Side-chain changes in a nanobody designed against a DUF5615 protein

The target was the DUF5615 domain-containing protein from Candidatus Levybacteria.

Target sequence: MPRKFHKHKLLLDEGLYPKNVLRRTNNRHNVKHIKHDLNKGGIKDEEVYEIARKQKRIIITYNNDDFRKLAKKSEDTGVIGIAQGITPEELDKRLNSLLSKSSGKSFYGKYTPLSHNG

Starting nanobody, numbered sequentially along the chain: QVQLVESGGGMVQPGGSLRLSCAASGFSDSISQMSWVRRAPGKGPEWVSYIFVLSGSTNYADSVKGRFTISRDNAKNTLYLQMNSLKPEDTALYYCAATDVIENKIHWGQGTQVTVSS

Predicted structure:
Amino acid sequence: MPRKFHKHKLLLDEGLYPKNVLRRTNNRHNVKHIKHDLNKGGIKDEEVYEIARKQKRIIITYNNDDFRKLAKKSEDTGVIGIAQGITPEELDKRLNSLLSKSSGKSFYGKYTPLSHNG
Amino acid sequence: QVQLVESGGGMVQPGGSLRLSCAASGFSDSISQMSWVRRAPGKGPEWVSYIFVLSGSTNYADSVKGRFTISRDNAKNTLYLQMNSLKPEDTALYYCAATDVIENKIHWGQGTQVTVSS
């Protein structure tokens, strides 16, 4: 059987590179950036979370305590946390790989770390 | 050209305090976050703390929470790290870093040495 494809909806937090830098991920999934696509740079983490919840988008952000706590509050969104220092190319490859292995609401209601351990 | 120059390092006894400074020039709207990164002898880099340029949100590595405080002075274009209750394991070369989301790279300073020993 061919592997099922699932087009995820993603929201890149303001600290992340714009979506066109994550070429593989942007070509396969519905990606928005809080600052560059939604013009909402500078808002608080709880406000980013609420936007993601309303739009049912998975938040892509750096590891932090605020999003770890927020991730469990709603089944209408989720959080994928990434390590600082990862290059845009490696982030794109690893994120695309993680997303292709999961479907539906696999990331919703929880915090999923994107492994940097090689 | 983004240029980052660190200062404020030195030798201090356990339990002491230091304040690191990072003077930034050539800073532009392309910078999404600034960070303090340390490199202890024989170890890889550790992102100690970071601050998002627009929202001002801060984050800390677990190893320094409650002891270190990151801040920016926008008028002086200077990043600070207040380090309290220093331990021997905080001994490292501390770098200022700025993430450039237009050039898709991290700008680095040359580092300032912090040594904590009795």

All structures and binding effects described here were predicted by computation, and none was measured.

When D100→L was introduced into the binder's CDR3, predicted binding became far looser. D100 had only grazed target Y17, and the leucine variant could not be placed reliably on the target. So faint a contact did not explain the loss, although the aspartate may have supported the loop's shape. The starting design remained the incumbent, the best so far and the base for the next mutation.

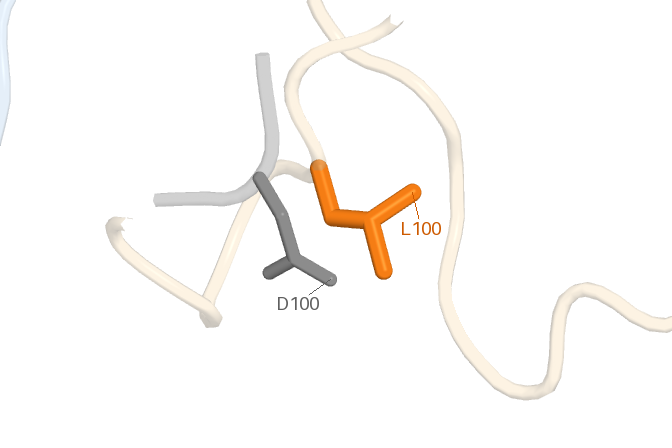
D100→L laid onto the incumbent's pose, with the old side chain gray, the new one orange and no target residue (blue in these close-ups) near enough to draw. The close-ups each come from a single predicted structure, whose polar contacts are dashed; a bond that most other predictions lack is treated as absent in the text.

Following S55→E in CDR2, the binder was predicted to hold the target much more weakly. S55 had rested against target G42 while its backbone hydrogen-bonded to target E14. Glutamate gave no dependable complex, plausibly because it brought extra length and negative charge beside an acidic residue.

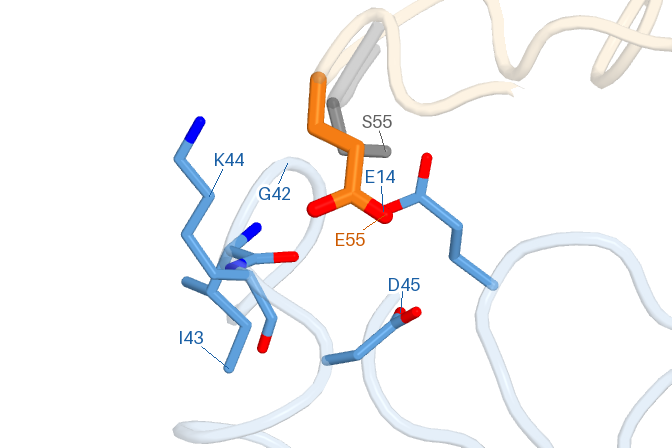
S55→E on the incumbent's pose, with target E14, G42, I43, K44 and D45.

The S55→D variant lost much of the incumbent's predicted affinity. Its binding geometry was also uncertain. Since the shorter acid did not help, repulsion near target E14 or a need for something as small as serine could account for both results.

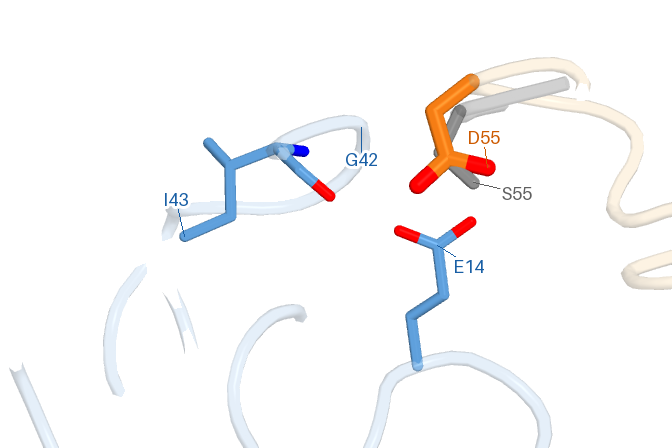
S55→D on the incumbent's pose, with target E14, G42 and I43.

For D100→T, the computed call was binding sharply down. Threonine is polar and close to aspartate in size, yet no convincing complex emerged. Together with the leucine result, this suggested that the carboxylate mattered beyond its brush with target Y17.

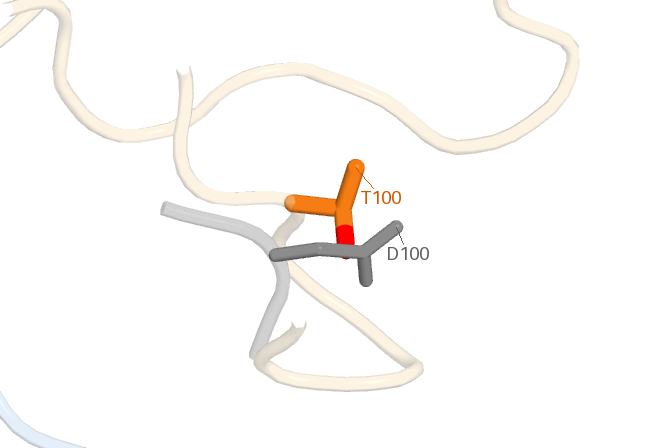
D100→T on the incumbent's pose, with no target residue near enough to draw.

Against the incumbent, V101→S was modelled as far weaker. This CDR3 valine had packed against target Y17, while the serine variant had no trustworthy placement. A small hydroxyl side chain probably offered too little nonpolar surface to the aromatic ring.

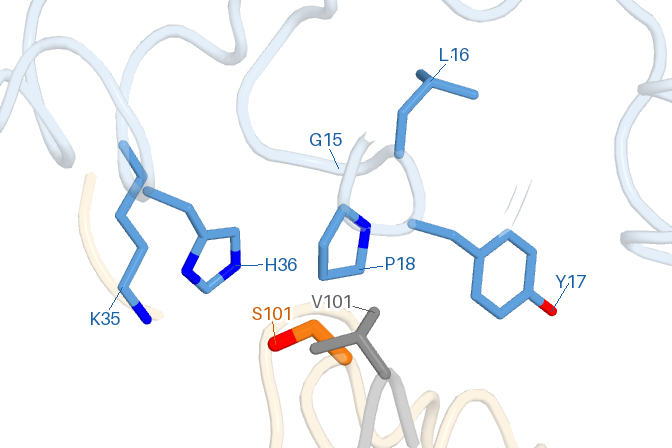
V101→S on the incumbent's pose, with target G15, L16, Y17, P18, K35 and H36.

T99→I left the nanobody a much weaker predicted binder. T99, also in CDR3, had leaned on the same target Y17, and isoleucine produced no reliable pose. More hydrophobic surface was apparently no advantage here, perhaps because the position needed threonine's smaller size or its hydroxyl.

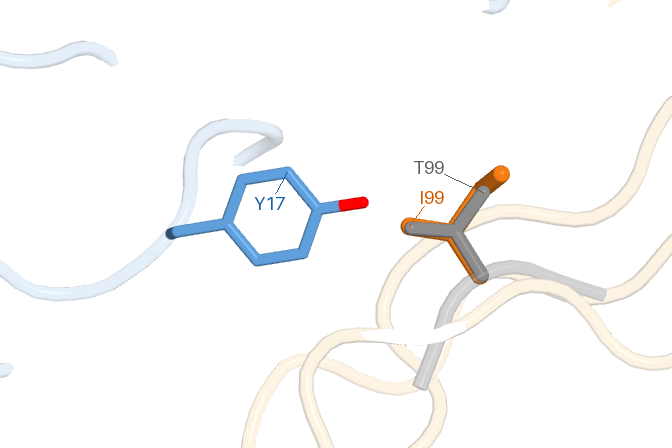
T99→I on the incumbent's pose, with target Y17.

With Q33→R introduced in CDR1, the prediction was much looser binding. Glutamine had lain against target Y62 and hydrogen-bonded to target Q84. The arginine variant could not be positioned with confidence, and its longer, charged side chain may have been unable to serve both partners.

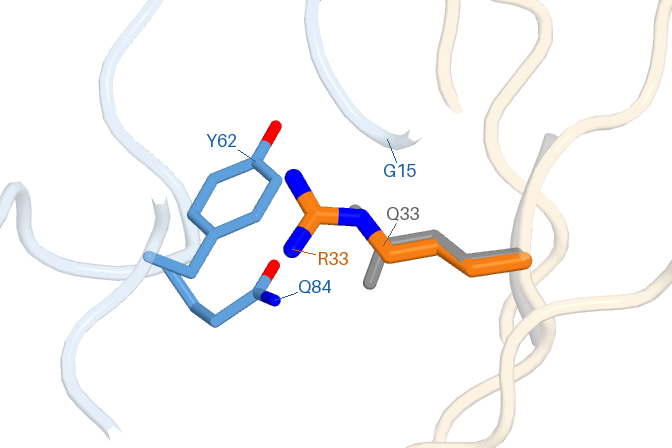
Q33→R on the incumbent's pose, with target G15, Y62 and Q84.

After L54→D in CDR2, the nanobody was expected to bind far more weakly. Leucine had packed against target K35 and G41. Aspartate might in principle pair with that lysine, but no credible complex appeared. Lost nonpolar contact and repulsion from nearby target E14 were both plausible causes.

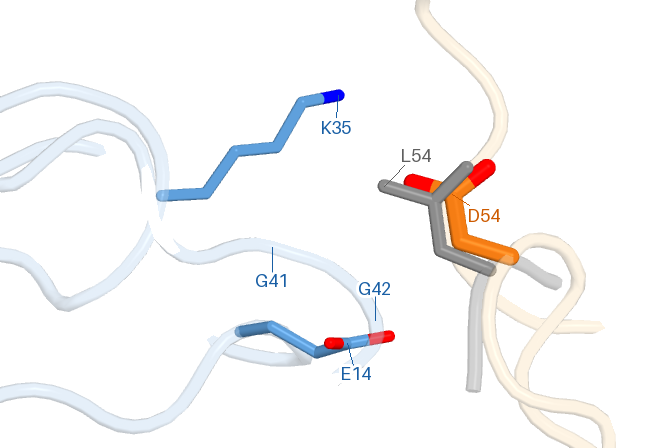
L54→D on the incumbent's pose, with target E14, K35, G41 and G42.

The N104→A variant gained predicted affinity and replaced the starting design as the incumbent. The CDR3 asparagine had touched target Y17 and V21, whereas alanine kept Y17 and met target P88 in place of V21. A methyl group probably suited these largely nonpolar neighbours better than an amide, which is costly to strip of water without a hydrogen-bond partner.

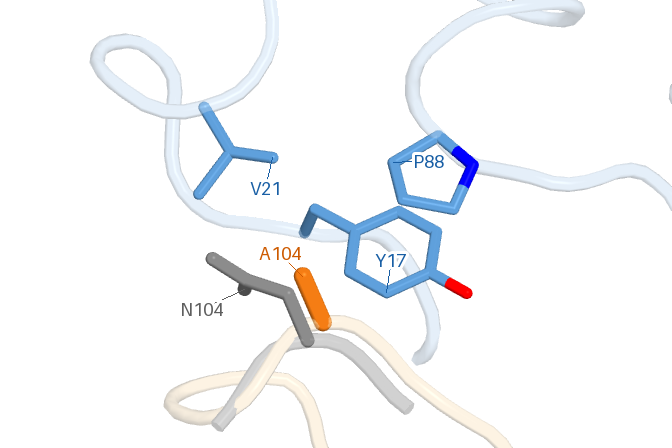
N104→A with target Y17, V21 and P88.

The call for T99→F, made with A104 in place, was predicted binding far down. Phenylalanine might have stacked on target Y17, where threonine had packed, but the variant had no well-defined binding mode. Like isoleucine, it added bulk and removed a hydroxyl, and either change could have been responsible.

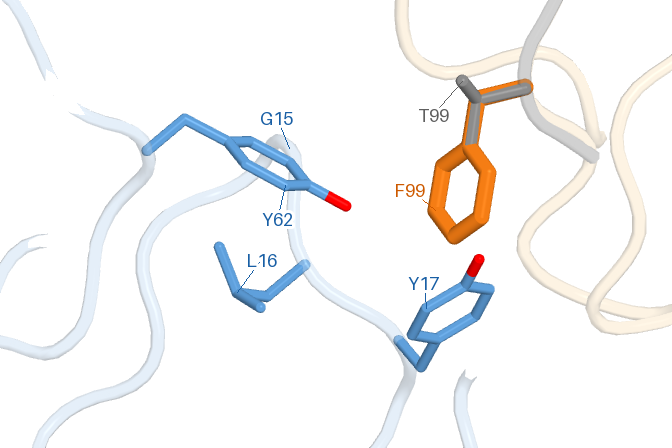
T99→F on the incumbent's pose, with target G15, L16, Y17 and Y62.

Compared with the incumbent, I106→V was computed to be much weaker. This CDR3 isoleucine had reached target G85, while valine, one carbon smaller, made no consistent contact with the target. Glycine leaves its backbone open to close packing, and the extra reach was apparently needed to use it.

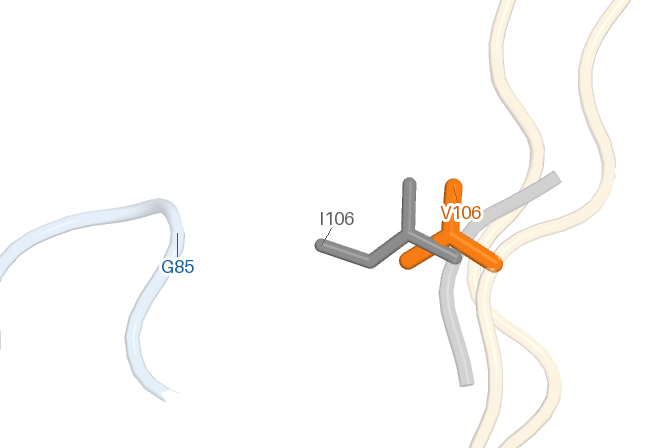
I106→V with target G85.

D100→R made the nanobody a far poorer predicted binder. Where aspartate had skimmed target Y17, arginine gave no reliable complex to inspect. Hydrophobic, polar and positive replacements had now all fared badly, which pointed to a structural role that the target contacts did not reveal.

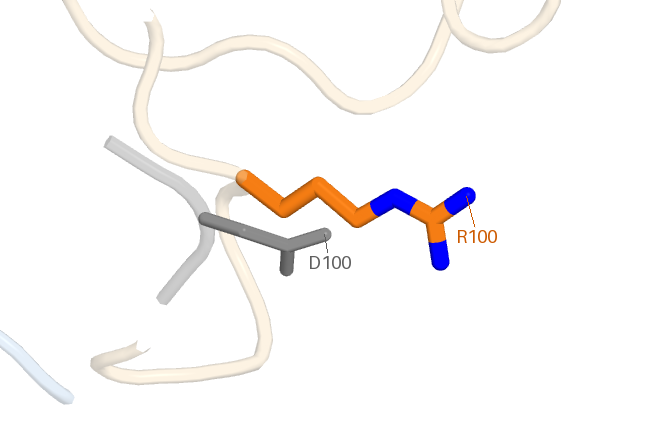
D100→R on the incumbent's pose, with no target residue near enough to draw.

Introducing F52→D in CDR2 greatly loosened modelled binding. The ring had covered target E14, G15 and Y62, and the aspartate variant's position was left unresolved. The mutation presumably gave up that packing while setting one carboxylate beside another.

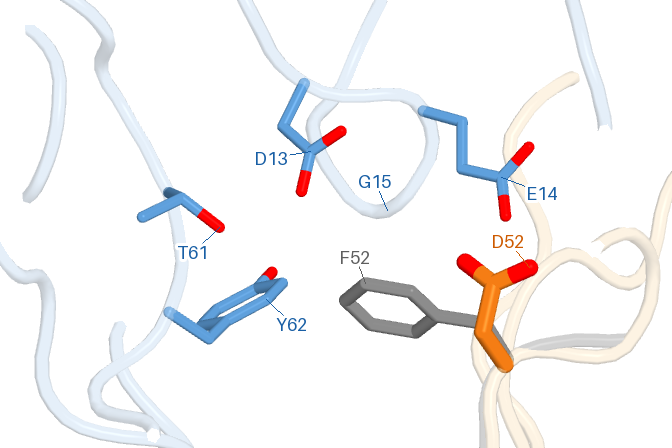
F52→D on the incumbent's pose, with target D13, E14, G15, T61 and Y62.

Following S32→G in CDR1, the binder was predicted to bind more strongly, and the mutation joined A104 in the incumbent. Serine had packed against target G15 and hydrogen-bonded to its backbone, whereas glycine only brushed target E14 and G15. The gains appeared elsewhere: the backbones of binder D29 and L54 formed hydrogen bonds to target K35 and E14, respectively, and binder Y50 picked up packing against target Y62 as binder Q33 lost it. Glycine's small size and backbone freedom may have let the loops settle in a way that outweighed the lost bond.

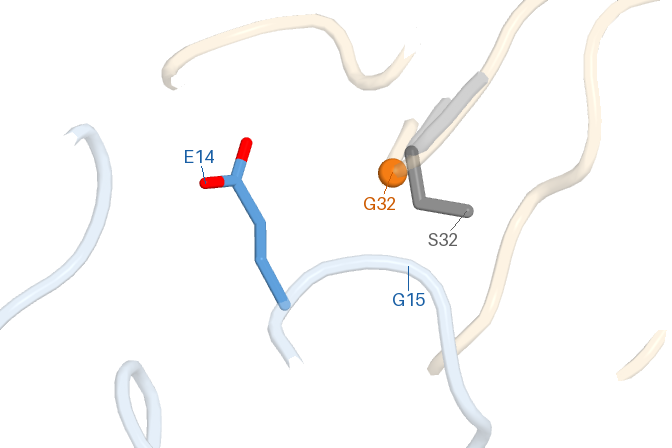
S32→G with target E14 and G15.

The F52→K variant gained computed affinity and became the incumbent. Lysine gave up the ring's contacts with target G15 and Y62, but still lay against E14 and formed salt bridges with target D13 and D45. Binder Q33 returned to target Y62, and binder N59 gained a hydrogen bond to the backbone of target D65. Meanwhile, binder L54 and I102 lost their packing against target E14 and P18, respectively. Read alongside F52→D, this suggested an acidic site that tolerated a ring, repelled an acid and preferred a long, positive side chain.

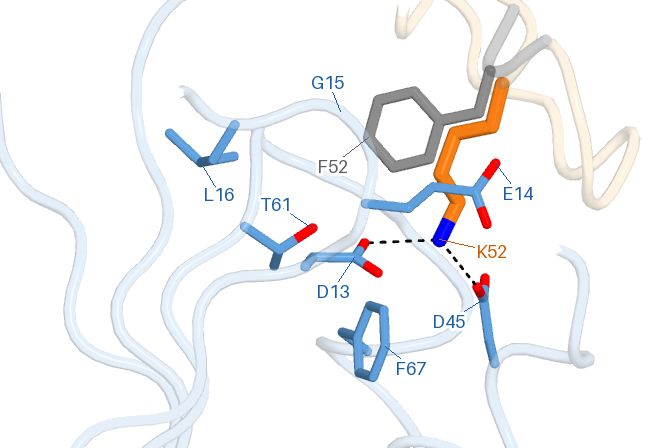
F52→K with target D13, E14, G15, L16, D45, T61 and F67.

For I102→L in CDR3, the call was predicted binding about flat, so the incumbent kept isoleucine. I102 had made only glancing contact with target P18 and H36, while leucine sat more firmly against P18. That closer contact brought no clear benefit, perhaps because this position contributed little to the interface.

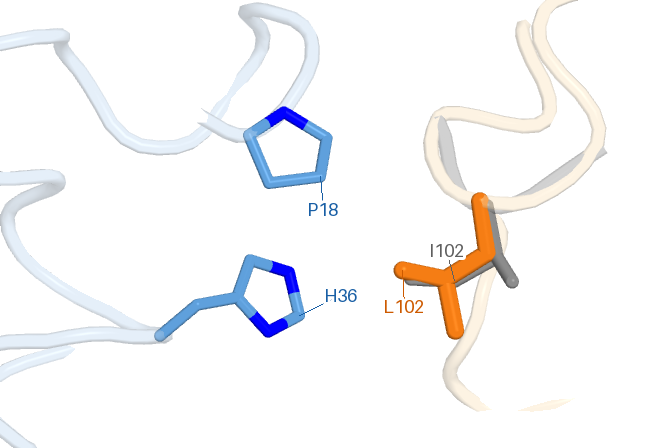
I102→L with target P18 and H36.

The best design overall was S32→G + F52→K + N104→A. It was predicted to bind far better than the start, with a confidently modelled interface.

Final sequence: QVQLVESGGGMVQPGGSLRLSCAASGFSDSIGQMSWVRRAPGKGPEWVSYIKVLSGSTNYADSVKGRFTISRDNAKNTLYLQMNSLKPEDTALYYCAATDVIEAKIHWGQGTQVTVSS

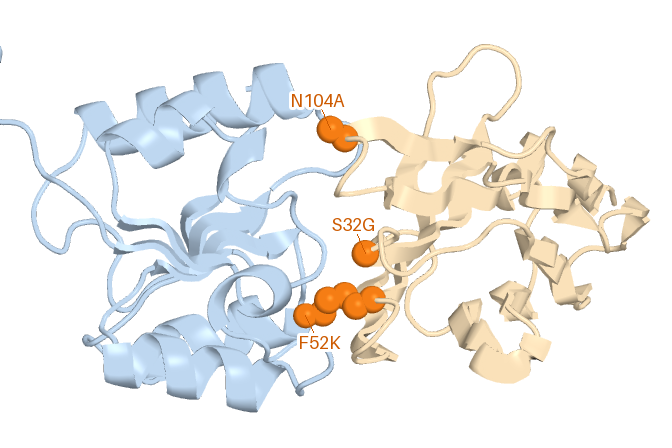
The whole final complex, with the target pale blue, the binder pale orange and the side chains that differ from the start as orange spheres.

Taken together, the predictions favored a CDR2 matched to the target's acidic D13, E14 and D45. On the binder, that meant lysine at 52 for the salt bridges, nonpolar leucine at 54 against target K35 and G41, and small, neutral serine at 55. Acids at any of these positions were strongly disfavored.

Around target Y17, they favored compact CDR3 side chains: threonine at 99, valine at 101 and alanine at 104. Larger hydrophobes at 99 and serine at 101 were changes to avoid, as were replacing binder D100 and shortening I106. Position 102 accepted isoleucine or leucine.

In CDR1, the predictions preferred glycine to serine at 32, and glutamine to arginine at 33, where it met target Y62 and Q84. The final model also had binder W47 and Y50 packed against target Q84, binder S57 hydrogen-bonded to target D45, binder N59 bonded to the target backbone at N63 and D65, and binder K65 in a salt bridge with target D65. Those aromatic, polar and positive residues were never varied, so the case for keeping them rested on their modelled contacts alone.